Client: The site I want to cover on a Campylobacterota thioredoxin mixes greasy helical side chains with an acidic residue and a polar loop. How can a nanobody bury the greasy part while satisfying the polar groups around it?

The target sequence is MKKITISLILIVLTLLAHDFGNVPEKKLSQIKKDRPLMVMIGKTHCIWCDSMAPQIKEIKEQYPKTVIYYMNVDKAPLDAINNNISELPVQLFYDKNGKEVARHVGYINKKGLLEYLRKYGVLVE

My starting nanobody is EVQLVESGGGLVQAGESLRLSCAASGSTSNVAIHGWYRQPPGKQREGVAAILDFEPPGYAESVKGRFAISKANAKNTVYLQMNSLRPEDTAVYYCKVLRGGNLYWGQGTQVTVSS

Structure prediction before any mutation:
């Protein structure tokens, strides 16, 4: 029983790593920025990015009309350098005109992220 | 703290190749993105290629399949191999580095492609 339980926990942990749920993955250059939105920027093998993934998944599940994207810099180095992404994770906030109106560098939990989403008009009830 | 020196530019005929070098000096950090930009005559500077550590590079659509970016970590140098050059590739080519929250540019090297 202990060995089976440990194996199930390990399988669940590996399946949940880097799982953003219904958040689509796109490069910044491929995102149509005609509405308020947030882009979560991370990479593979990023502990702080992986710690944020389940919280962003919860936000998207609770607020499905809120527009959030994920970009992996390993797949998009030109987009990352064009937008001066030198540390990870990063959250970029855009207004309805495609202007970046804020960014946050580093880990932020669900409560703090909801405050940003509301402040910059991204959160849709 | 990081200085970038580009070299390898020059005048070539269409269809020929050039290899640009960007030598970096100064301190290093855990995360660095290296890129090449170009400024064609009378146009704005545009991104051409970028590389992060040993991950697959990214390219502008106009150069995919013709240009290749690579790193020589032992020399602290980034290269841009430019094959099948066209007159529209004529530009001043700049190296850019993002490292530890800081942005660094080289002074540029001229590439001129004649028909």
């Amino acid at each position: 029983m202990k060995k089976i339980t440990i194996s199930l926990i390990l399988i669940v942990l590996t399946l949940l790593a880097h799982d953003f749920g219904n958040v689509p993955e796109k490069k910044l250059s491929q995102i149509k920025k005609d509405r308020p939105l947030m882009v979560m920027i991370g990479k593979t093998h990023c502990i702080w990015c992986d710690s944020m993934a389940p919280q962003i998944k919860e936000i998207k599940e609770q607020y499905p009309k809120t527009v959030i994207y994920y970009m992996n810099v390993d797949k998009a180095p030109l987009d990352a350098i064009n937008n001066n992404i030198s540390e990870l994770p990063v959250q970029l906030f855009y207004d309805k005109n495609g202007k970046e109106v804020a960014r946050h560098v580093g880990y932020i939990n669900k409560k703090g992220l909801l405050e940003y989403l509301r402040k910059y008009g991204v959160l849709v009830e | 703290e990081v200085q970038l020196v580009e070299s390898g530019g020059g005048l070539v005929q269409a269809g020929e190749s050039l290899r640009l070098s960007c030598a970096a000096s100064g301190s290093t950090s855990n995360v660095a993105i290296h890129g090449w930009y170009r400024q064609p005559p009378g146009k704005q500077r545009e991104g051409v290629a970028a590389i992060l550590d040993f991950e697959p590079p990214g390219y502008a659509e106009s150069v995919k399949g013709r240009f290749a970016i690579s790193k020589a970590n032992a020399k602290n140098t980034v290269y841009l191999q430019m094959n099948s050059l066209r007159p529209e590739d004529t530009a001043v080519y700049y190296c850019k580095v993002l490292r530890g929250g800081n942005l660094y540019w080289g002074q540029g090297t001229q590439v001129t492609v004649s028909s």

Consultant: Every structure and effect on binding here comes from computation, not experiment. Numbering runs sequentially along each chain, without an antibody scheme. The target presents V73, D74, P77, L78, A80, I81 and N82 on helices, then N84 through E87 on a loop. Each trial modifies the working design, the best nanobody so far.

Client: What does A50S+K96L do?

Consultant: In CDR2, A50 rests against target P77 and L78. In CDR3, K96 lies against target I81 and hydrogen-bonds to its backbone and to target N84. Predicted binding is sharply reduced, and no reliable pose emerges. Leucine cannot make lysine's side-chain hydrogen bonds, and serine brings a hydroxyl to a greasy patch, so either could be responsible.

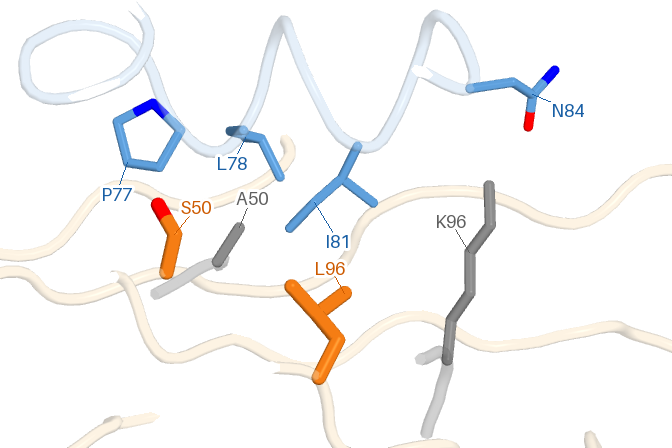
A50S+K96L beside target P77, L78, I81 and N84, with old side chains gray, new ones orange and target residues blue. In every panel, a dashed line is a polar contact in that particular model; the text counts only contacts that most of the models share.

Client: And H34S+R99Q?

Consultant: H34 in CDR1 only grazes target I81, while R99 in CDR3 has no consistent partner. The modelled interface improves, and this becomes the working design. S34 still grazes I81 and Q99 has no steady contact, so the contacts do not explain the gain.

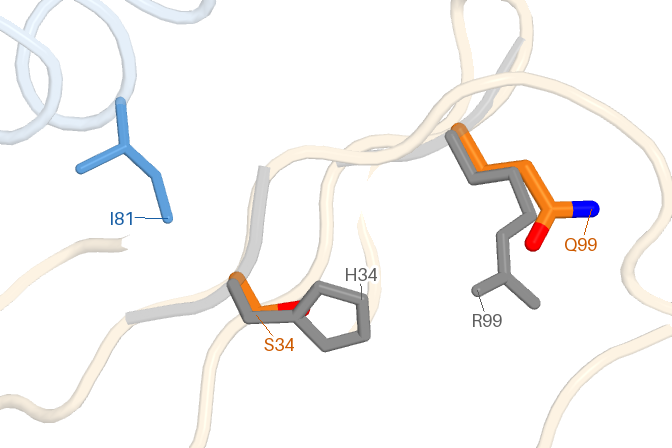
H34S+R99Q with target I81.

Client: How about G35W+L103N?

Consultant: G35 in CDR1 brushes target I81, and L103 in CDR3 brushes target N84. The modelled interaction gets much weaker, with no dependable placement. Tryptophan may crowd the helix, or asparagine may remove useful nonpolar surface.

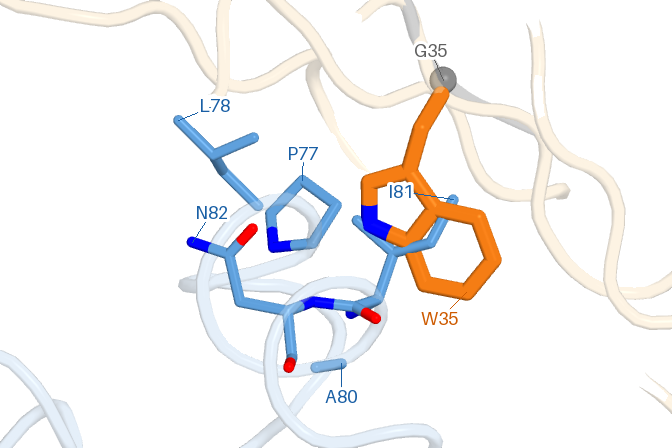
G35W overlaid on the earlier pose, near target P77, I81 and N82.

Client: What happens with S34A+G35R?

Consultant: Both CDR1 residues lie at the fringe of target I81. The modelled interface deteriorates severely and the docking becomes uncertain. I suspect the long, charged arginine beside a hydrophobic residue, though losing serine's hydroxyl could contribute.

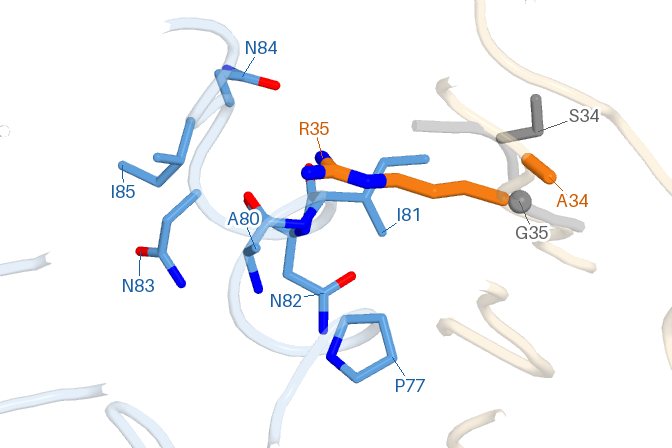
S34A+G35R overlaid on the earlier pose, near target I81, N82 and N84.

Client: What about A50L alone?

Consultant: In the working design, A50 nestles against target P77, L78 and I81. Predicted binding is greatly reduced, leaving no trustworthy pose. Leucine suits greasy neighbors chemically, so the likely trouble is size: a methyl group may already fill the space.

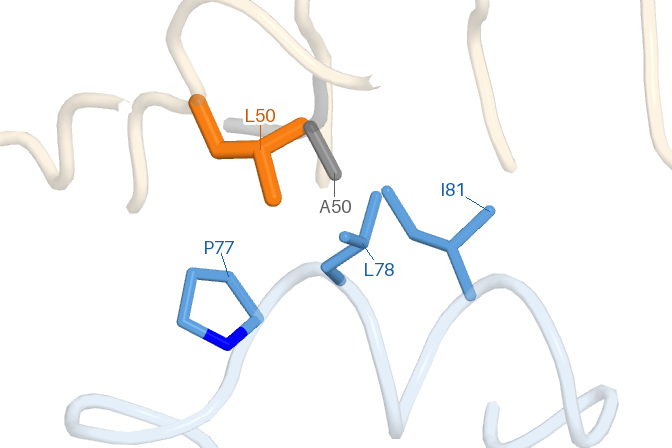
A50L with target P77, L78 and I81.

Client: How does L98R fare?

Consultant: L98 in CDR3 spans target I81, N84, I85 and S86, where helix meets loop. The modelled interaction becomes far weaker, and the binder finds no settled position. Arginine probably puts a charge that needs water where leucine provides close nonpolar packing.

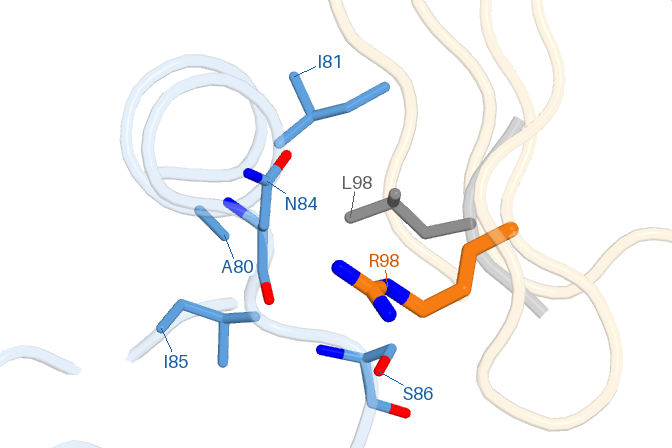
L98R overlaid on the earlier pose, near target I81, N84, I85 and S86.

Client: And L98M+G101R?

Consultant: L98 covers that same junction, while G101 in CDR3 hydrogen-bonds through its backbone to target S86. The modelled interface deteriorates badly, without a credible pose. Methionine stays nonpolar but loses leucine's branched shape, and arginine may disturb the backbone at 101. Their effects cannot be separated here.

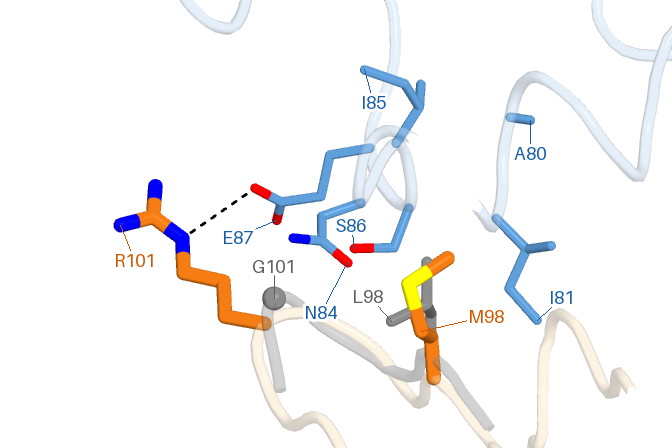
L98M+G101R with target I81, N84, S86 and E87.

Client: What does I51L give?

Consultant: I51 in CDR2 has only glancing contact with target P77. Predicted binding is strongly reduced, and the complex is poorly defined. That contact hardly explains it. Perhaps isoleucine's branching supports the strand between the binder's A50 and L52, which both meet the target.

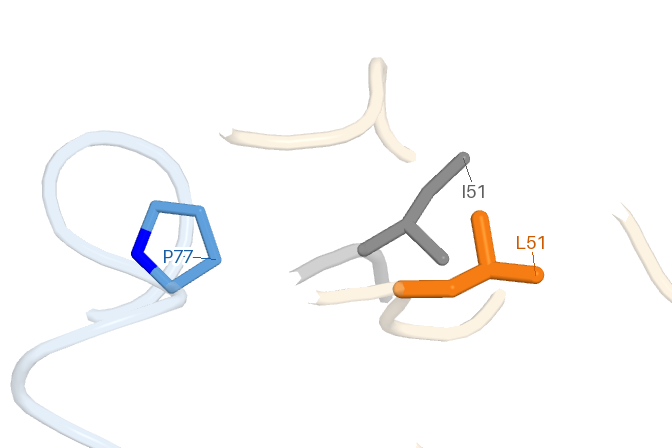
I51L with target P77.

Client: What about G35V+L98W?

Consultant: G35 skims target I81, and L98 fits against both that residue and the adjoining loop. The modelled interaction gets much weaker, with no convincing arrangement. Both changes add bulk around I81, which could hold the surfaces apart.

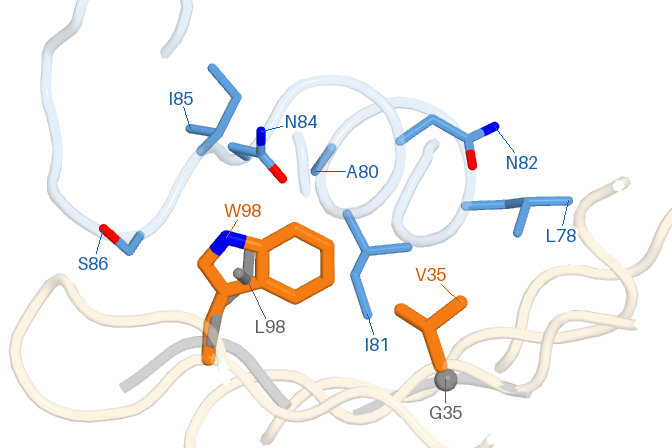
G35V+L98W overlaid on the earlier pose, near target I81, N84, I85 and S86.

Client: And A50V+G101Q?

Consultant: A50 meets target P77, L78 and I81, and the G101 backbone bonds to target S86. Predicted binding is heavily reduced, and the placement is unreliable. Valine may overfill alanine's space, as leucine seems to, but glutamine could also upset the CDR3 loop.

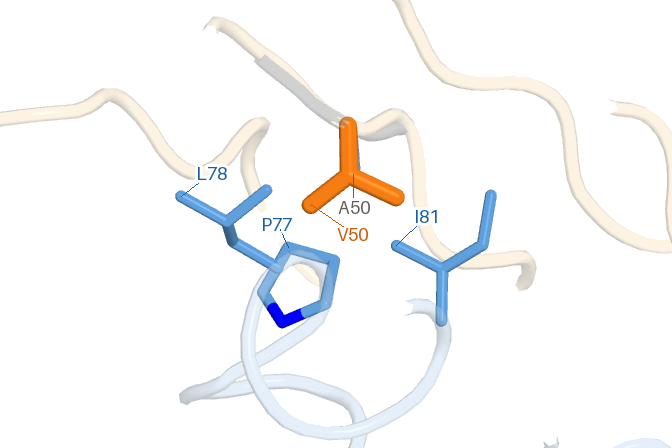
A50V overlaid on the earlier pose, near target P77, L78 and I81.

Client: What does G35S do by itself?

Consultant: G35 makes just that light contact with target I81. The modelled interface deteriorates sharply, leaving the pose in doubt. Since even serine alone does this, the position probably needs glycine's lack of bulk or its backbone freedom. That also fits the tryptophan, arginine and valine variants.

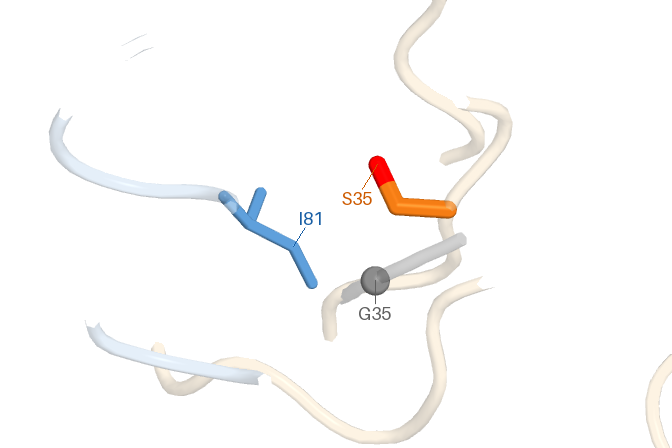
G35S with target I81.

Client: How about Y59R+L103F?

Consultant: Y59 in CDR2 grazes target L78, and L103 grazes target N84. Predicted binding is reduced, so the working design stays. The pose shifts: R59 brushes target D74 and F103 presses against N84. The binder's Y37, L52 and F54 gain packing against target N82, P77 and V73, respectively. These additions do not explain the loss, though the shifted fit may be poorer overall.

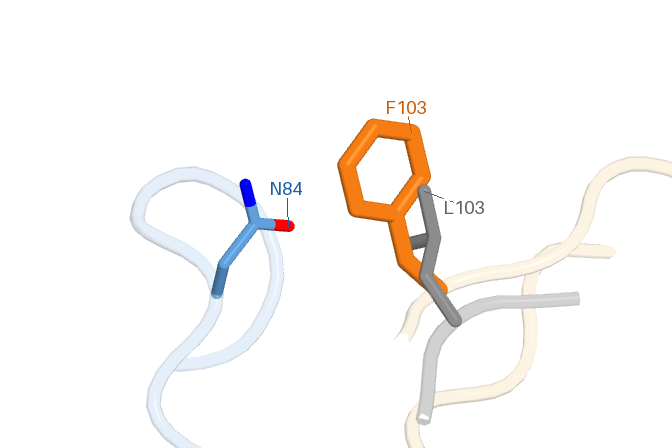
L103F with target N84.

Client: What comes of K96M+L103T?

Consultant: K96 hydrogen-bonds to target N84 and the I81 backbone, while L103 just reaches N84. The modelled interaction gets far weaker and yields no secure pose. Methionine resembles lysine's stalk but lacks its hydrogen-bonding tip, a plausible cause, although the smaller, polar threonine may share the blame.

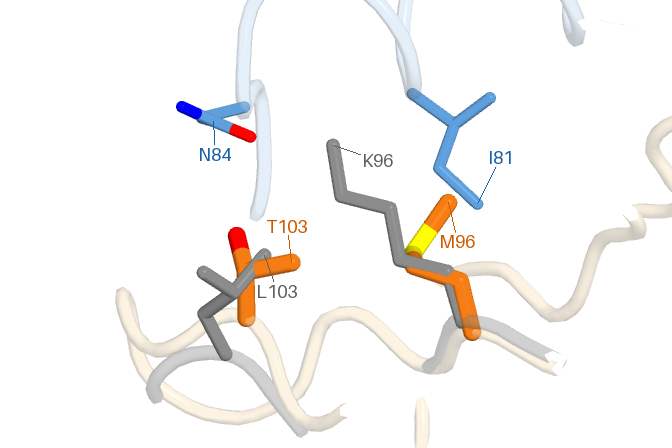
K96M+L103T overlaid on the earlier pose, near target I81 and N84.

Client: And G101L?

Consultant: G101 contributes its backbone hydrogen bond to target S86. Predicted binding is reduced by a wide margin, with no clear docking position. Glycine may permit a turn or close approach that larger residues hinder, consistent with the arginine and glutamine variants.

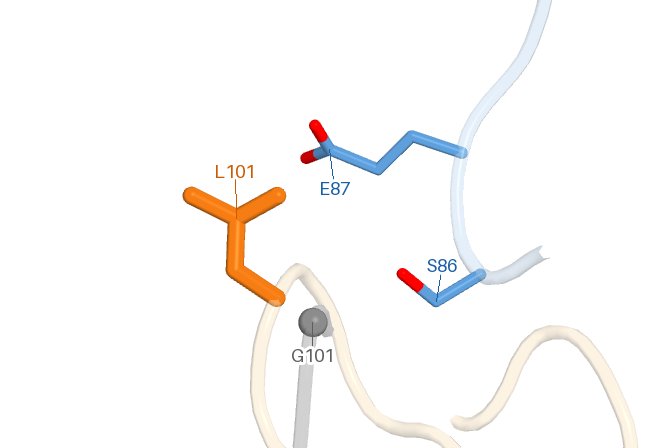
G101L with target S86 and E87.

Client: What about I33Y+A50I?

Consultant: I33 in CDR1 leans on target I81, which A50 also touches along with P77 and L78. The modelled interface deteriorates greatly, and no pose is dependable. Enlarging both probably crowds the helix, but tyrosine's own effect is unknown.

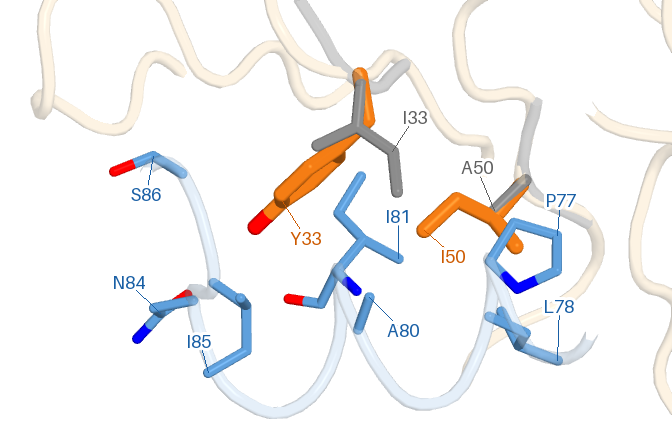
I33Y+A50I overlaid on the earlier pose, near target P77, L78 and I81.

Client: How does E55H+G58R turn out?

Consultant: In CDR2, E55 sits against target D74, pairing two negative charges, and G58 skims target P77 and L78. The modelled interaction becomes much weaker, without a reliable pose. Any relief from repulsion may be outweighed by arginine crowding the helix, or histidine itself may fit poorly.

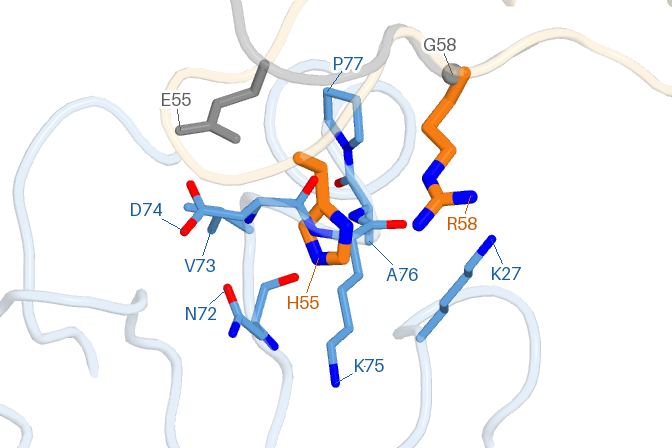
E55H+G58R overlaid on the earlier pose, near target V73, D74 and P77.

Client: And P57V+K96V?

Consultant: P57 in CDR2 brushes target P77, while K96 bridges target I81 and N84. Predicted binding is drastically reduced, and the arrangement is uncertain. Valine lacks lysine's reach and hydrogen-bond donors, though replacing proline could also loosen CDR2.

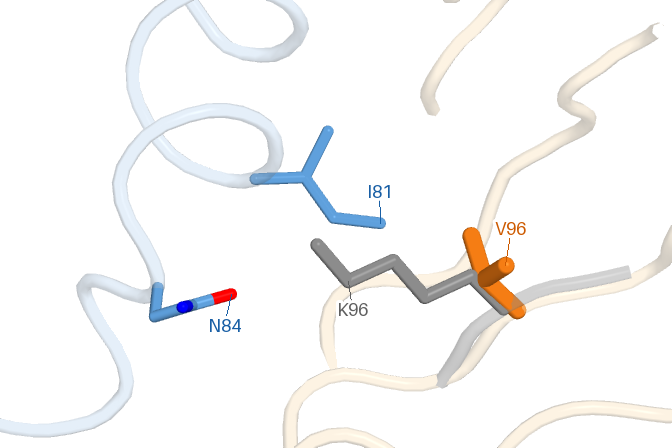
K96V overlaid on the earlier pose, near target I81 and N84.

Client: What does L103I do?

Consultant: L103 has only marginal contact with target N84. The modelled interface improves greatly, making this the working design. I103 now packs against N84, and the binder's L52 gains contact with target P77. Moving the branch nearer the backbone probably seats this side chain better. Shape seems to matter, since phenylalanine also packs on N84 without a net gain in its paired trial.

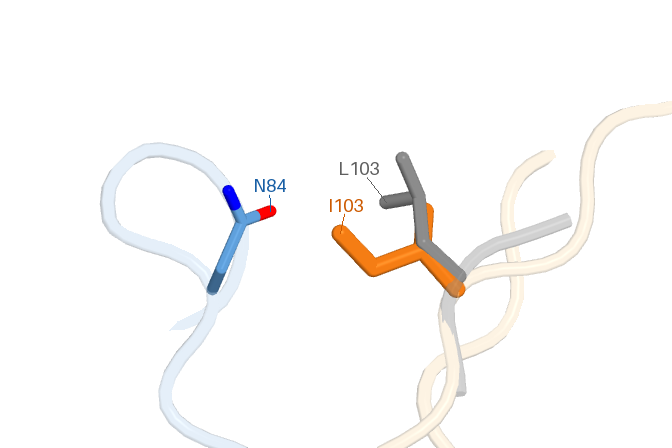
L103I with target N84.

Client: What about E55G+G100R?

Consultant: E55 still presses its negative charge against target D74, and G100 in CDR3 has no lasting contact. The modelled interaction gets stronger, and both changes carry forward. G55 only grazes D74, while the binder's P56 now packs against it. R100 lightly touches target S86 and E87. Removing repulsion without adding bulk may help, as may a positive charge near E87, but neither change is tested alone.

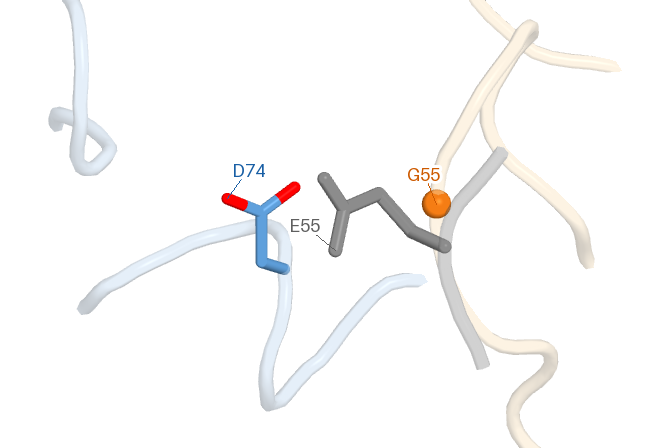
E55G with target D74.

Client: Which design is best overall?

Consultant: This one, carrying H34S+E55G+R99Q+G100R+L103I. Its predicted binding is greatly improved over the start, and its modelled interface is confident.

The final sequence is EVQLVESGGGLVQAGESLRLSCAASGSTSNVAISGWYRQPPGKQREGVAAILDFGPPGYAESVKGRFAISKANAKNTVYLQMNSLRPEDTAVYYCKVLQRGNIYWGQGTQVTVSS

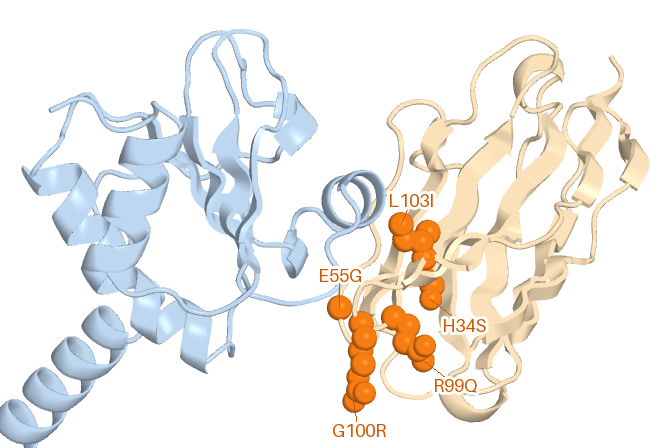
The whole final complex, with the target pale blue, the binder pale orange and side chains differing from the start as orange spheres.

Client: So what does this target want from a binder?

Consultant: The predictions favor a snug nonpolar fit around target P77, L78 and I81. The binder supplies it with I33, a small A50 and L52, which also reaches target V73. Its L98 continues that cover onto the target loop, where A32 meets target S86 and a branched I103 suits target N84.

Hydrogen bonds frame this patch. The binder's framework Y37 engages target N82, K96 reaches target N84 and the I81 backbone, and the G101 backbone meets target S86. Every variant lacking K96 fares poorly in the models, though always alongside another change.

The predictions also favor keeping the binder's G35, G101 and I51, and, more tentatively, having no acid at binder position 55, beside target D74. They disfavor extra bulk at binder position 50, charge at 98 and any of the tested side chains in place of those two glycines, even where the existing contact looks slight.